Q: What chemical problem does this site pose?

A: The target, a plasmid pRiA4b Orf3-like domain-containing protein from Flavobacteriales, presents methionines, leucine and aromatic rings among acidic side chains. A binder has to cover greasy surface while accommodating the negative charge beside it. All structures and outcomes here are predictions from scoring modelled interfaces, not measurements.

Q: The target sequence is: MTNKIILRAILNCKDNVFRDISIAESENLEELHAQICRAYNLEIGQMASFYQTNKEWVQLDEIPLMSMDQTRSKSMNDYSCLEMLNKHGDRLIFIYDFLEMWTFMIEFIKHAKESTSKSRVVLKYGERPLEAPDPEFEGEGGDFFEKSEEEKNYDFDKDEFNNDLA

The starting design, a 90-residue minibinder, is: SKFERFVRAVRAEGDPDYVLAGELVYELMRESPELARLMRRLAEAIRDAGERGLKVFKYGLLLALVVESVDEFEAFVRDVERRARERAAR

What does L20E do?

A: Binder L20, in helix 2, has no stable contact with the target. The variant is inferior to the start by the score. E20 makes no lasting contact either, and although the binder moves and its D79 gains a hydrogen bond to target Q46, the contacts do not explain the loss.

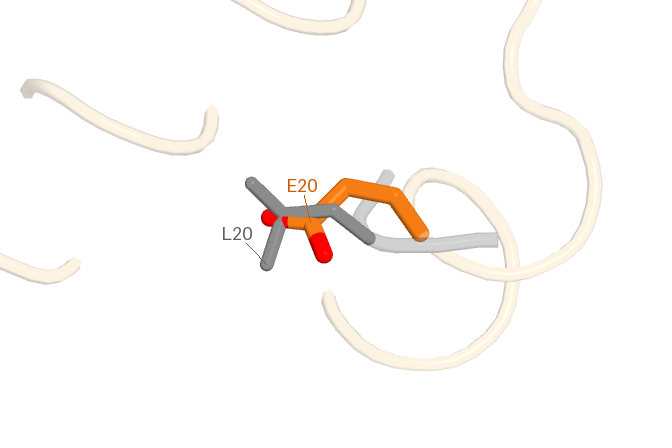
L20E has no target residue close enough to draw; close-ups show old side chains in gray, new ones in orange and target residues in blue. Dashes in these pictures mark polar contacts in a single prediction; the text goes by what most predictions agree on, which may be fewer bonds.

Q: What about F3L+E4I+R83V?

A: Binder F3 and E4, in helix 1, hold no steady contacts. R83, in helix 5, hydrogen-bonds to target Q46, forms a salt bridge with D97 and rests on L99. By the score this variant is far inferior, and it cannot be placed with confidence. Losing the arginine is a plausible cause, but the round does not isolate it.

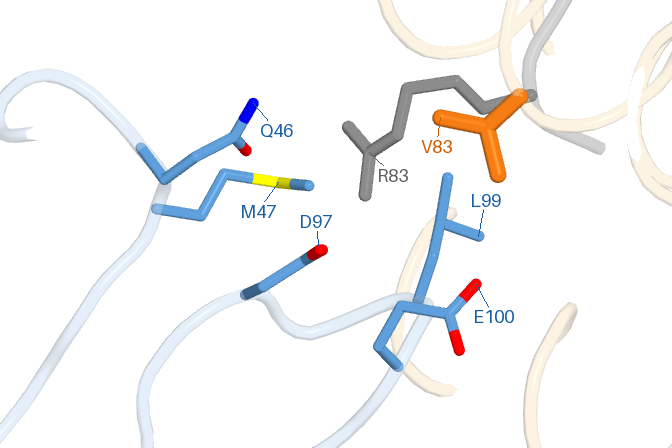
R83V is shown with target Q46, M47, D97, L99 and E100.

Q: And Y59E?

A: Binder Y59, in helix 4, lies against target M47, M66 and F98. The substitution proves far inferior by the score. E59 still reaches M47 and F98, but loses M66 and sits near target E62, whose salt bridge with binder K58 disappears. Putting like charges together where a ring covered greasy surface probably accounts for it.

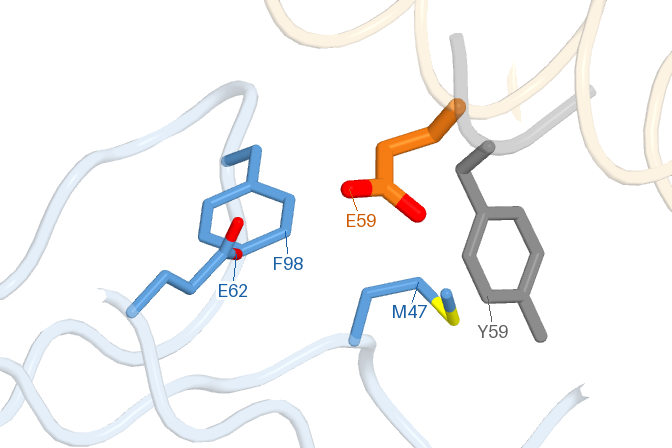
Y59E is shown with target M47, E62 and F98.

Q: How does L65Y fare?

A: Binder L65, in helix 4, touches target M68. Tyrosine is superior by the score, and this design becomes the running best. Y65 keeps the same partner in a shifted pose; a broad ring may suit the flexible, sulfur-containing methionine better.

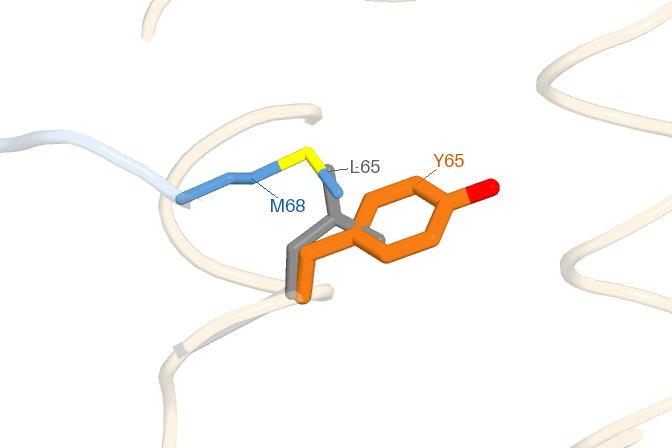
L65Y is shown with target M68.

Q: What does L20E do with Y65 present?

A: Binder L20 still has no stable partner. The result is inferior to the running best by the score. The pose changes, but E20 engages nothing, so the reason is again unclear.

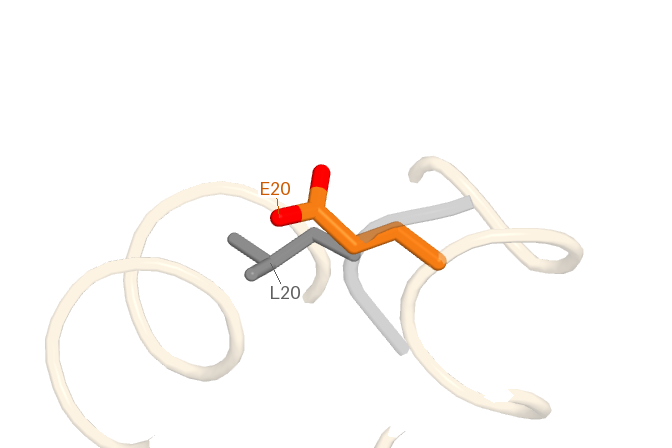
L20E is shown with no target residue in drawing range.

Q: What happens with R87N?

A: Binder R87, in helix 5, leans on target L99 and pairs with E100. Asparagine comes out far inferior by the score, with no reliable pose. Being short and neutral, it presumably supplies neither the reach nor the charge for that salt bridge.

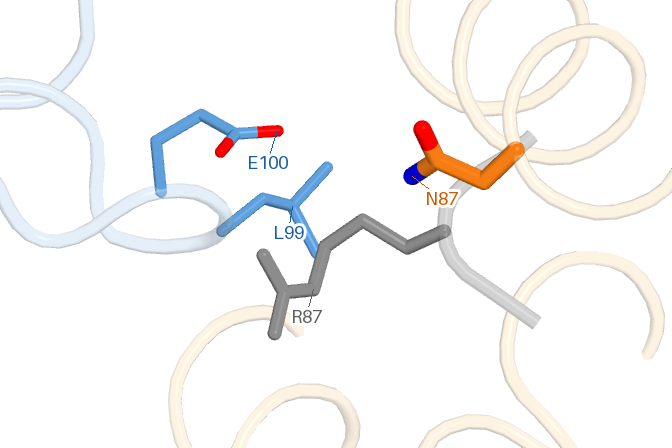
R87N is shown with target L99 and E100.

Q: And L62M?

A: In the running best, binder L62, in helix 4, contacts target M68. The two designs are about level by the score, so leucine stays. M62 reaches P64 and M66 as well as M68, which suggests that either hydrophobic side chain serves and that extra contacts need not bring a gain.

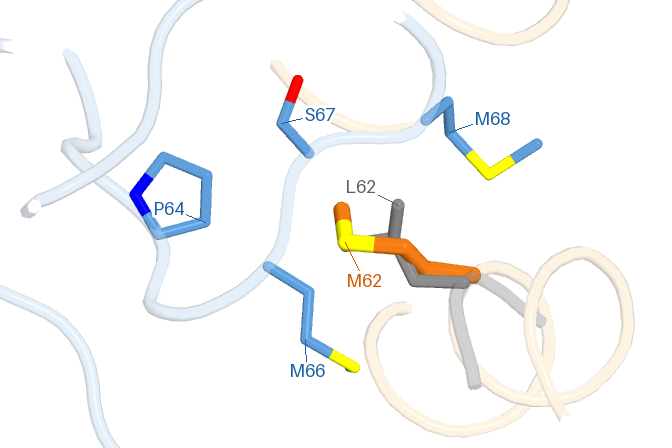
L62M is shown with target P64, M66, S67 and M68.

Q: What does R83E do?

A: Binder R83 bridges to target D97 and lies against L99. By the score, glutamate is far inferior. No trustworthy pose emerges, but an acid would be expected to repel D97. This single substitution points to a need for the arginine, consistent with the round containing R83V.

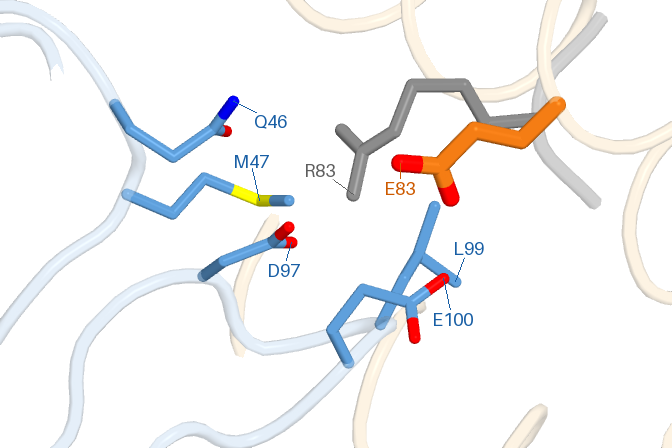
R83E is shown with target Q46, M47, D97, L99 and E100.

Q: How about E4F+D15Q+E51H?

A: Binder E4 and the loop residue D15 have no lasting contacts, while E51, in helix 4, grazes target Q59. The combination is far inferior by the score. The binder shifts and none of the new side chains holds on to the target, leaving so large a drop unexplained.

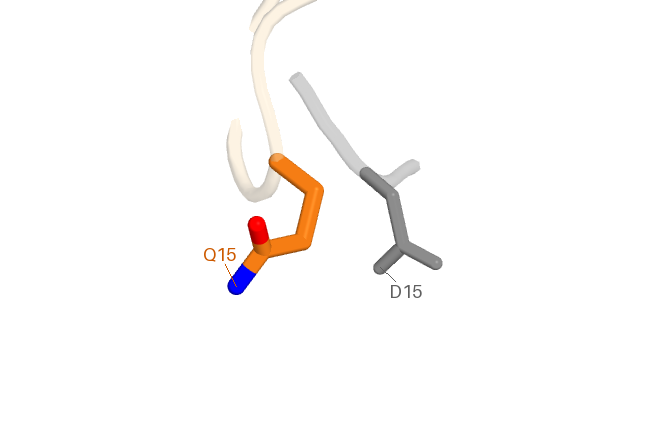
D15Q is shown with no target residue near enough to draw.

Q: What about Y59I?

A: Binder Y59 still spans target M47, M66 and F98. Isoleucine is far inferior by the score, and its pose is uncertain. Since both an acid and a branched hydrophobe do badly here, the ring's size and flat shape probably matter.

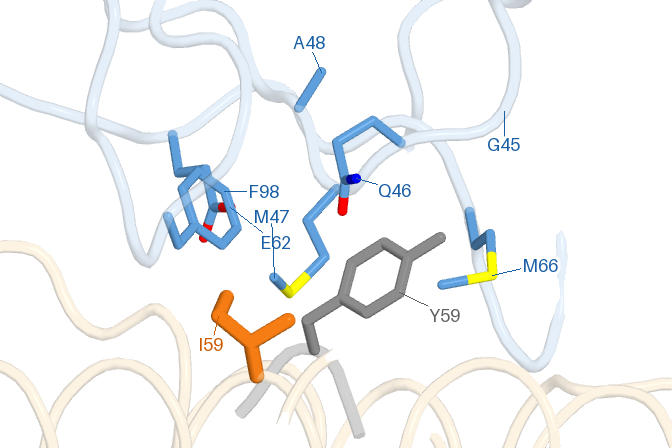
Y59I is shown with target residues including M47, E62, M66 and F98.

Q: And K55F?

A: Binder K55, in helix 4, hydrogen-bonds to target Y51 and lies along F98 and M101. The score makes phenylalanine far inferior. F55 keeps F98 and M101 and adds F145, but cannot form the hydrogen bond. Lysine likely fits because it combines a greasy stem with a charged, hydrogen-bonding tip.

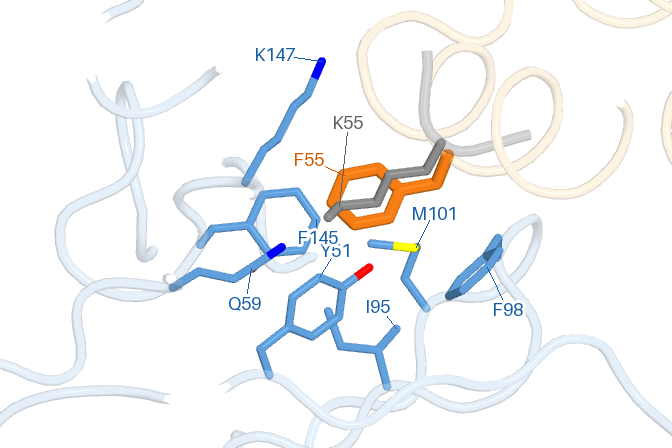
K55F is shown with target residues including Y51, F98, M101 and F145.

Q: What comes of R11Y+G14F+Y18D?

A: Binder R11 in helix 1, G14 in a loop and Y18 in helix 2 all lack steady contacts. The variant is roughly equal to the running best by the score and is not kept. Only F14 finds a partner, target F144; that contact may add little, or the other substitutions may offset it.

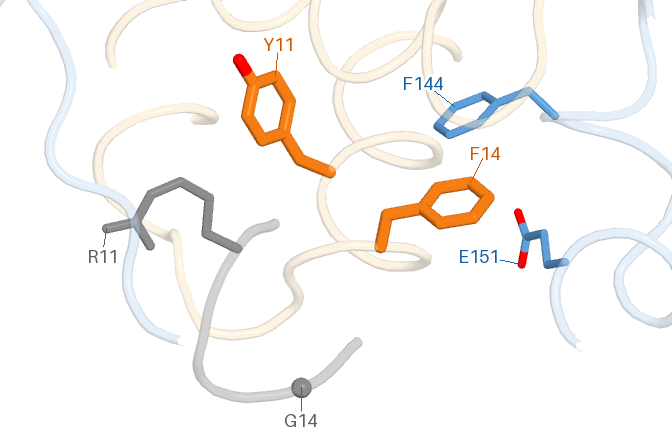
G14F and R11Y are shown with target F144 and E151.

Q: What does R8E do?

A: Binder R8, in helix 1, has no regular partner on the target. By the score, little changes, and the running best stands. E8 is also unengaged, which may be why the charge reversal is tolerated.

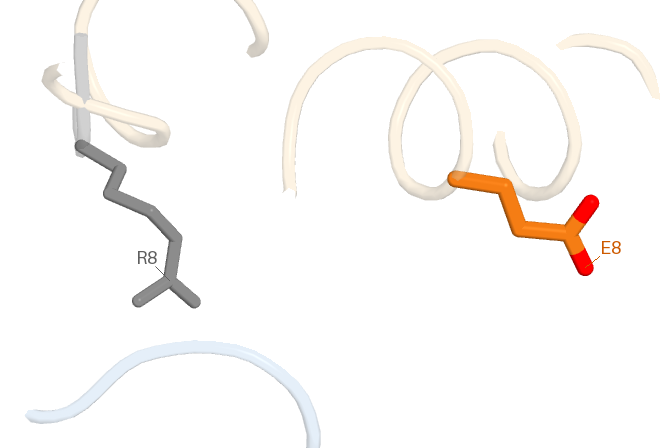
R8E is shown without target residues, as none is close enough.

Q: And R11E?

A: Binder R11 likewise makes no stable contact. This variant is inferior by the score. E11 touches and hydrogen-bonds to target S73 in an altered pose, so the contacts offer no explanation for the decline.

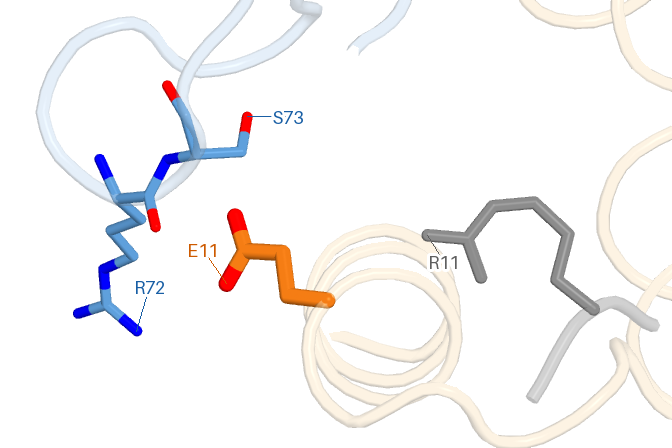
R11E is shown with target R72 and S73.

Q: How does A9R+L63Y+F76Q fare?

A: Binder A9, in helix 1, brushes target Y154; L63, in helix 4, sits on M66; and F76, in helix 5, sits on M47. Together the substitutions are far inferior by the score. R9 and Q76 hold no contacts, and Y63 only skims M66. Binder V56 also loses M47, and Y59 loses M66 while gaining E62 and P64. Uncovering the methionines is a likely cause, though no one substitution can be blamed.

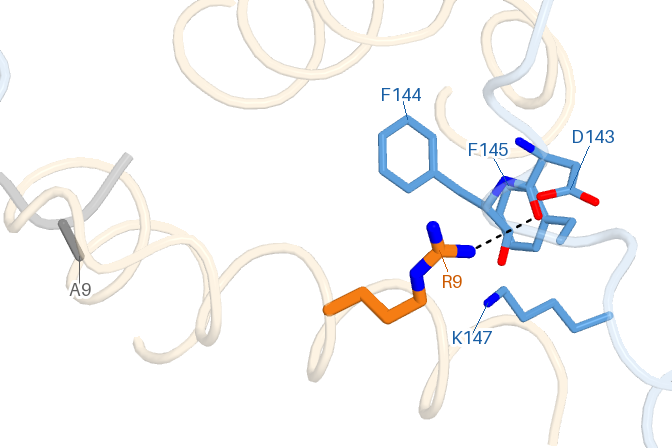
A9R is shown with target D143, F144, F145 and K147.

Q: What about L20E+A49L+L54F?

A: Binder L20, the loop residue A49 and L54 in helix 4 have no steady hold on the target. This set is superior by the score and becomes the running best. E20 just brushes target M68, L49 just brushes L99, and F54 has no lasting contact. Changed packing within the binder might favor the new pose, but the credit cannot be divided, and L20E alone is inferior on both earlier backgrounds.

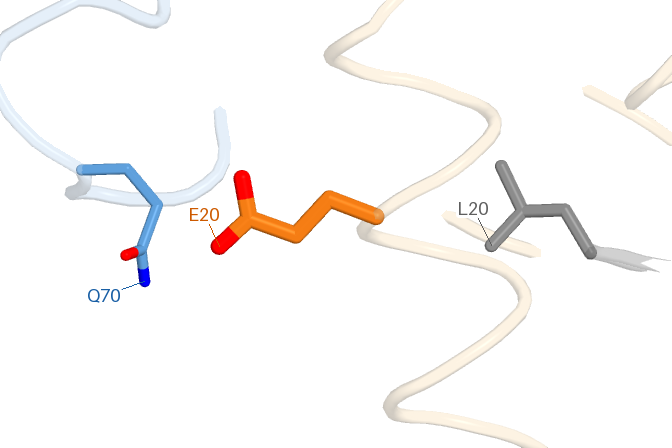
L20E is shown with target Q70.

Q: And D17N+Y18K+K55L?

A: In helix 2, binder D17 now touches target S73, and Y18 rests on and hydrogen-bonds to E62. Binder K55 hydrogen-bonds to Y51 and Q59 while lying along F98 and M101. The variant ranks as inferior by the score. N17 keeps S73, K18 lets go of E62, and L55 keeps only the hydrophobic contacts. The lost hydrogen bonds may be responsible, in line with K55F, but their separate effects are unknown.

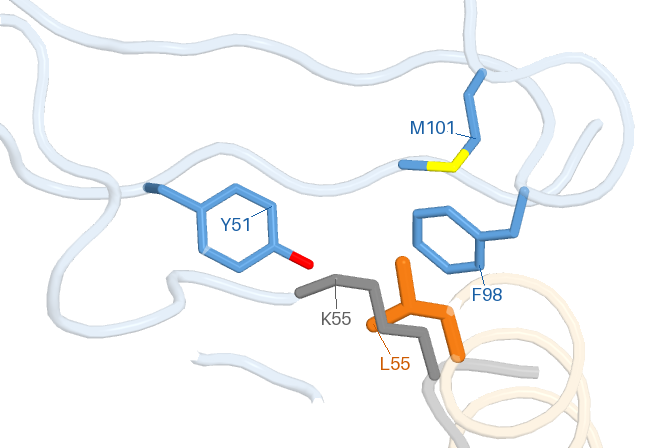
K55L is shown with target Y51, F98 and M101.

Q: What does G22I do?

A: Binder G22, in helix 2, has no stable target contact. Isoleucine is superior by the score and joins the running best. I22 makes no steady contact either, though the pose moves. Replacing a flexible glycine may firm up the helix or fill space within the binder, an inference the contacts cannot confirm.

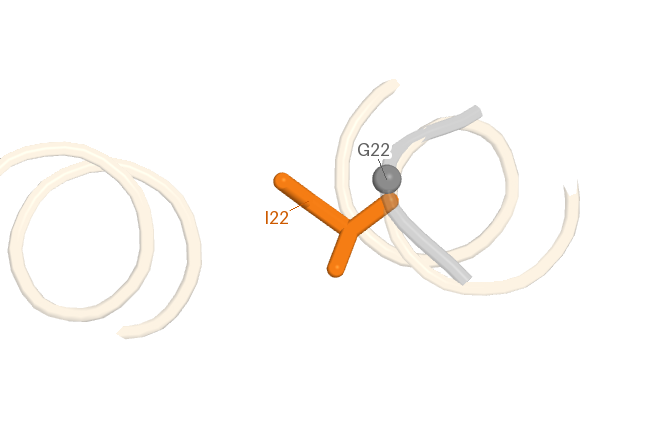
G22I is shown with no target residue close enough to appear.

Q: Which design is best overall?

A: The one carrying L20E+G22I+A49L+L54F+L65Y. It is far superior to the start by the score, and its interface is predicted with confidence.

Its sequence is: SKFERFVRAVRAEGDPDYVEAIELVYELMRESPELARLMRRLAEAIRDLGERGFKVFKYGLLLAYVVESVDEFEAFVRDVERRARERAAR

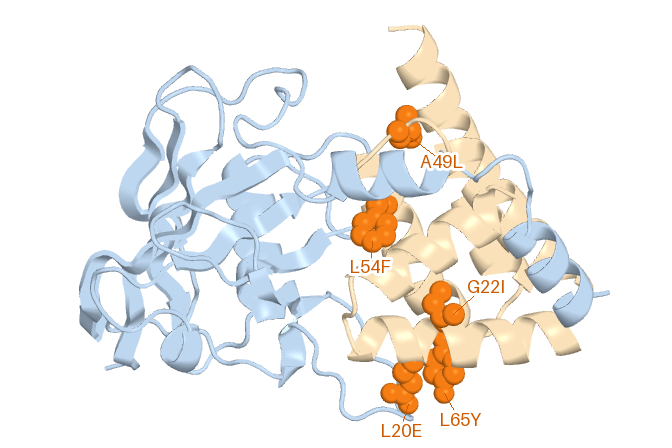
The final complex shows the target in pale blue, the binder in pale orange and side chains that differ from the start as orange spheres.

Q: What does this target want from a binder?

A: The predictions favor a hydrophobic center on binder helix 4: a tyrosine at 59 over target M47, M66 and F98, another at 65 against M68, and leucine or methionine at 62. Binder V56, L63 and F76 complete the cover over M47 and M66, though none is tested alone.

Around that center, they favor long, positive side chains: binder K55 hydrogen-bonding to target Y51 and Q59, R83 pairing with D97, and R87 with E100 and D134. Binder R52, K58 and R90 also meet target acids in the model, but are never varied. Positions without steady contacts matter too, with isoleucine preferred to glycine at binder 22.

They disfavor acids at binder 59 or 83, shorter side chains at 59 or 87, and purely hydrophobic ones at 55. A new contact alone is no sign of stronger predicted binding.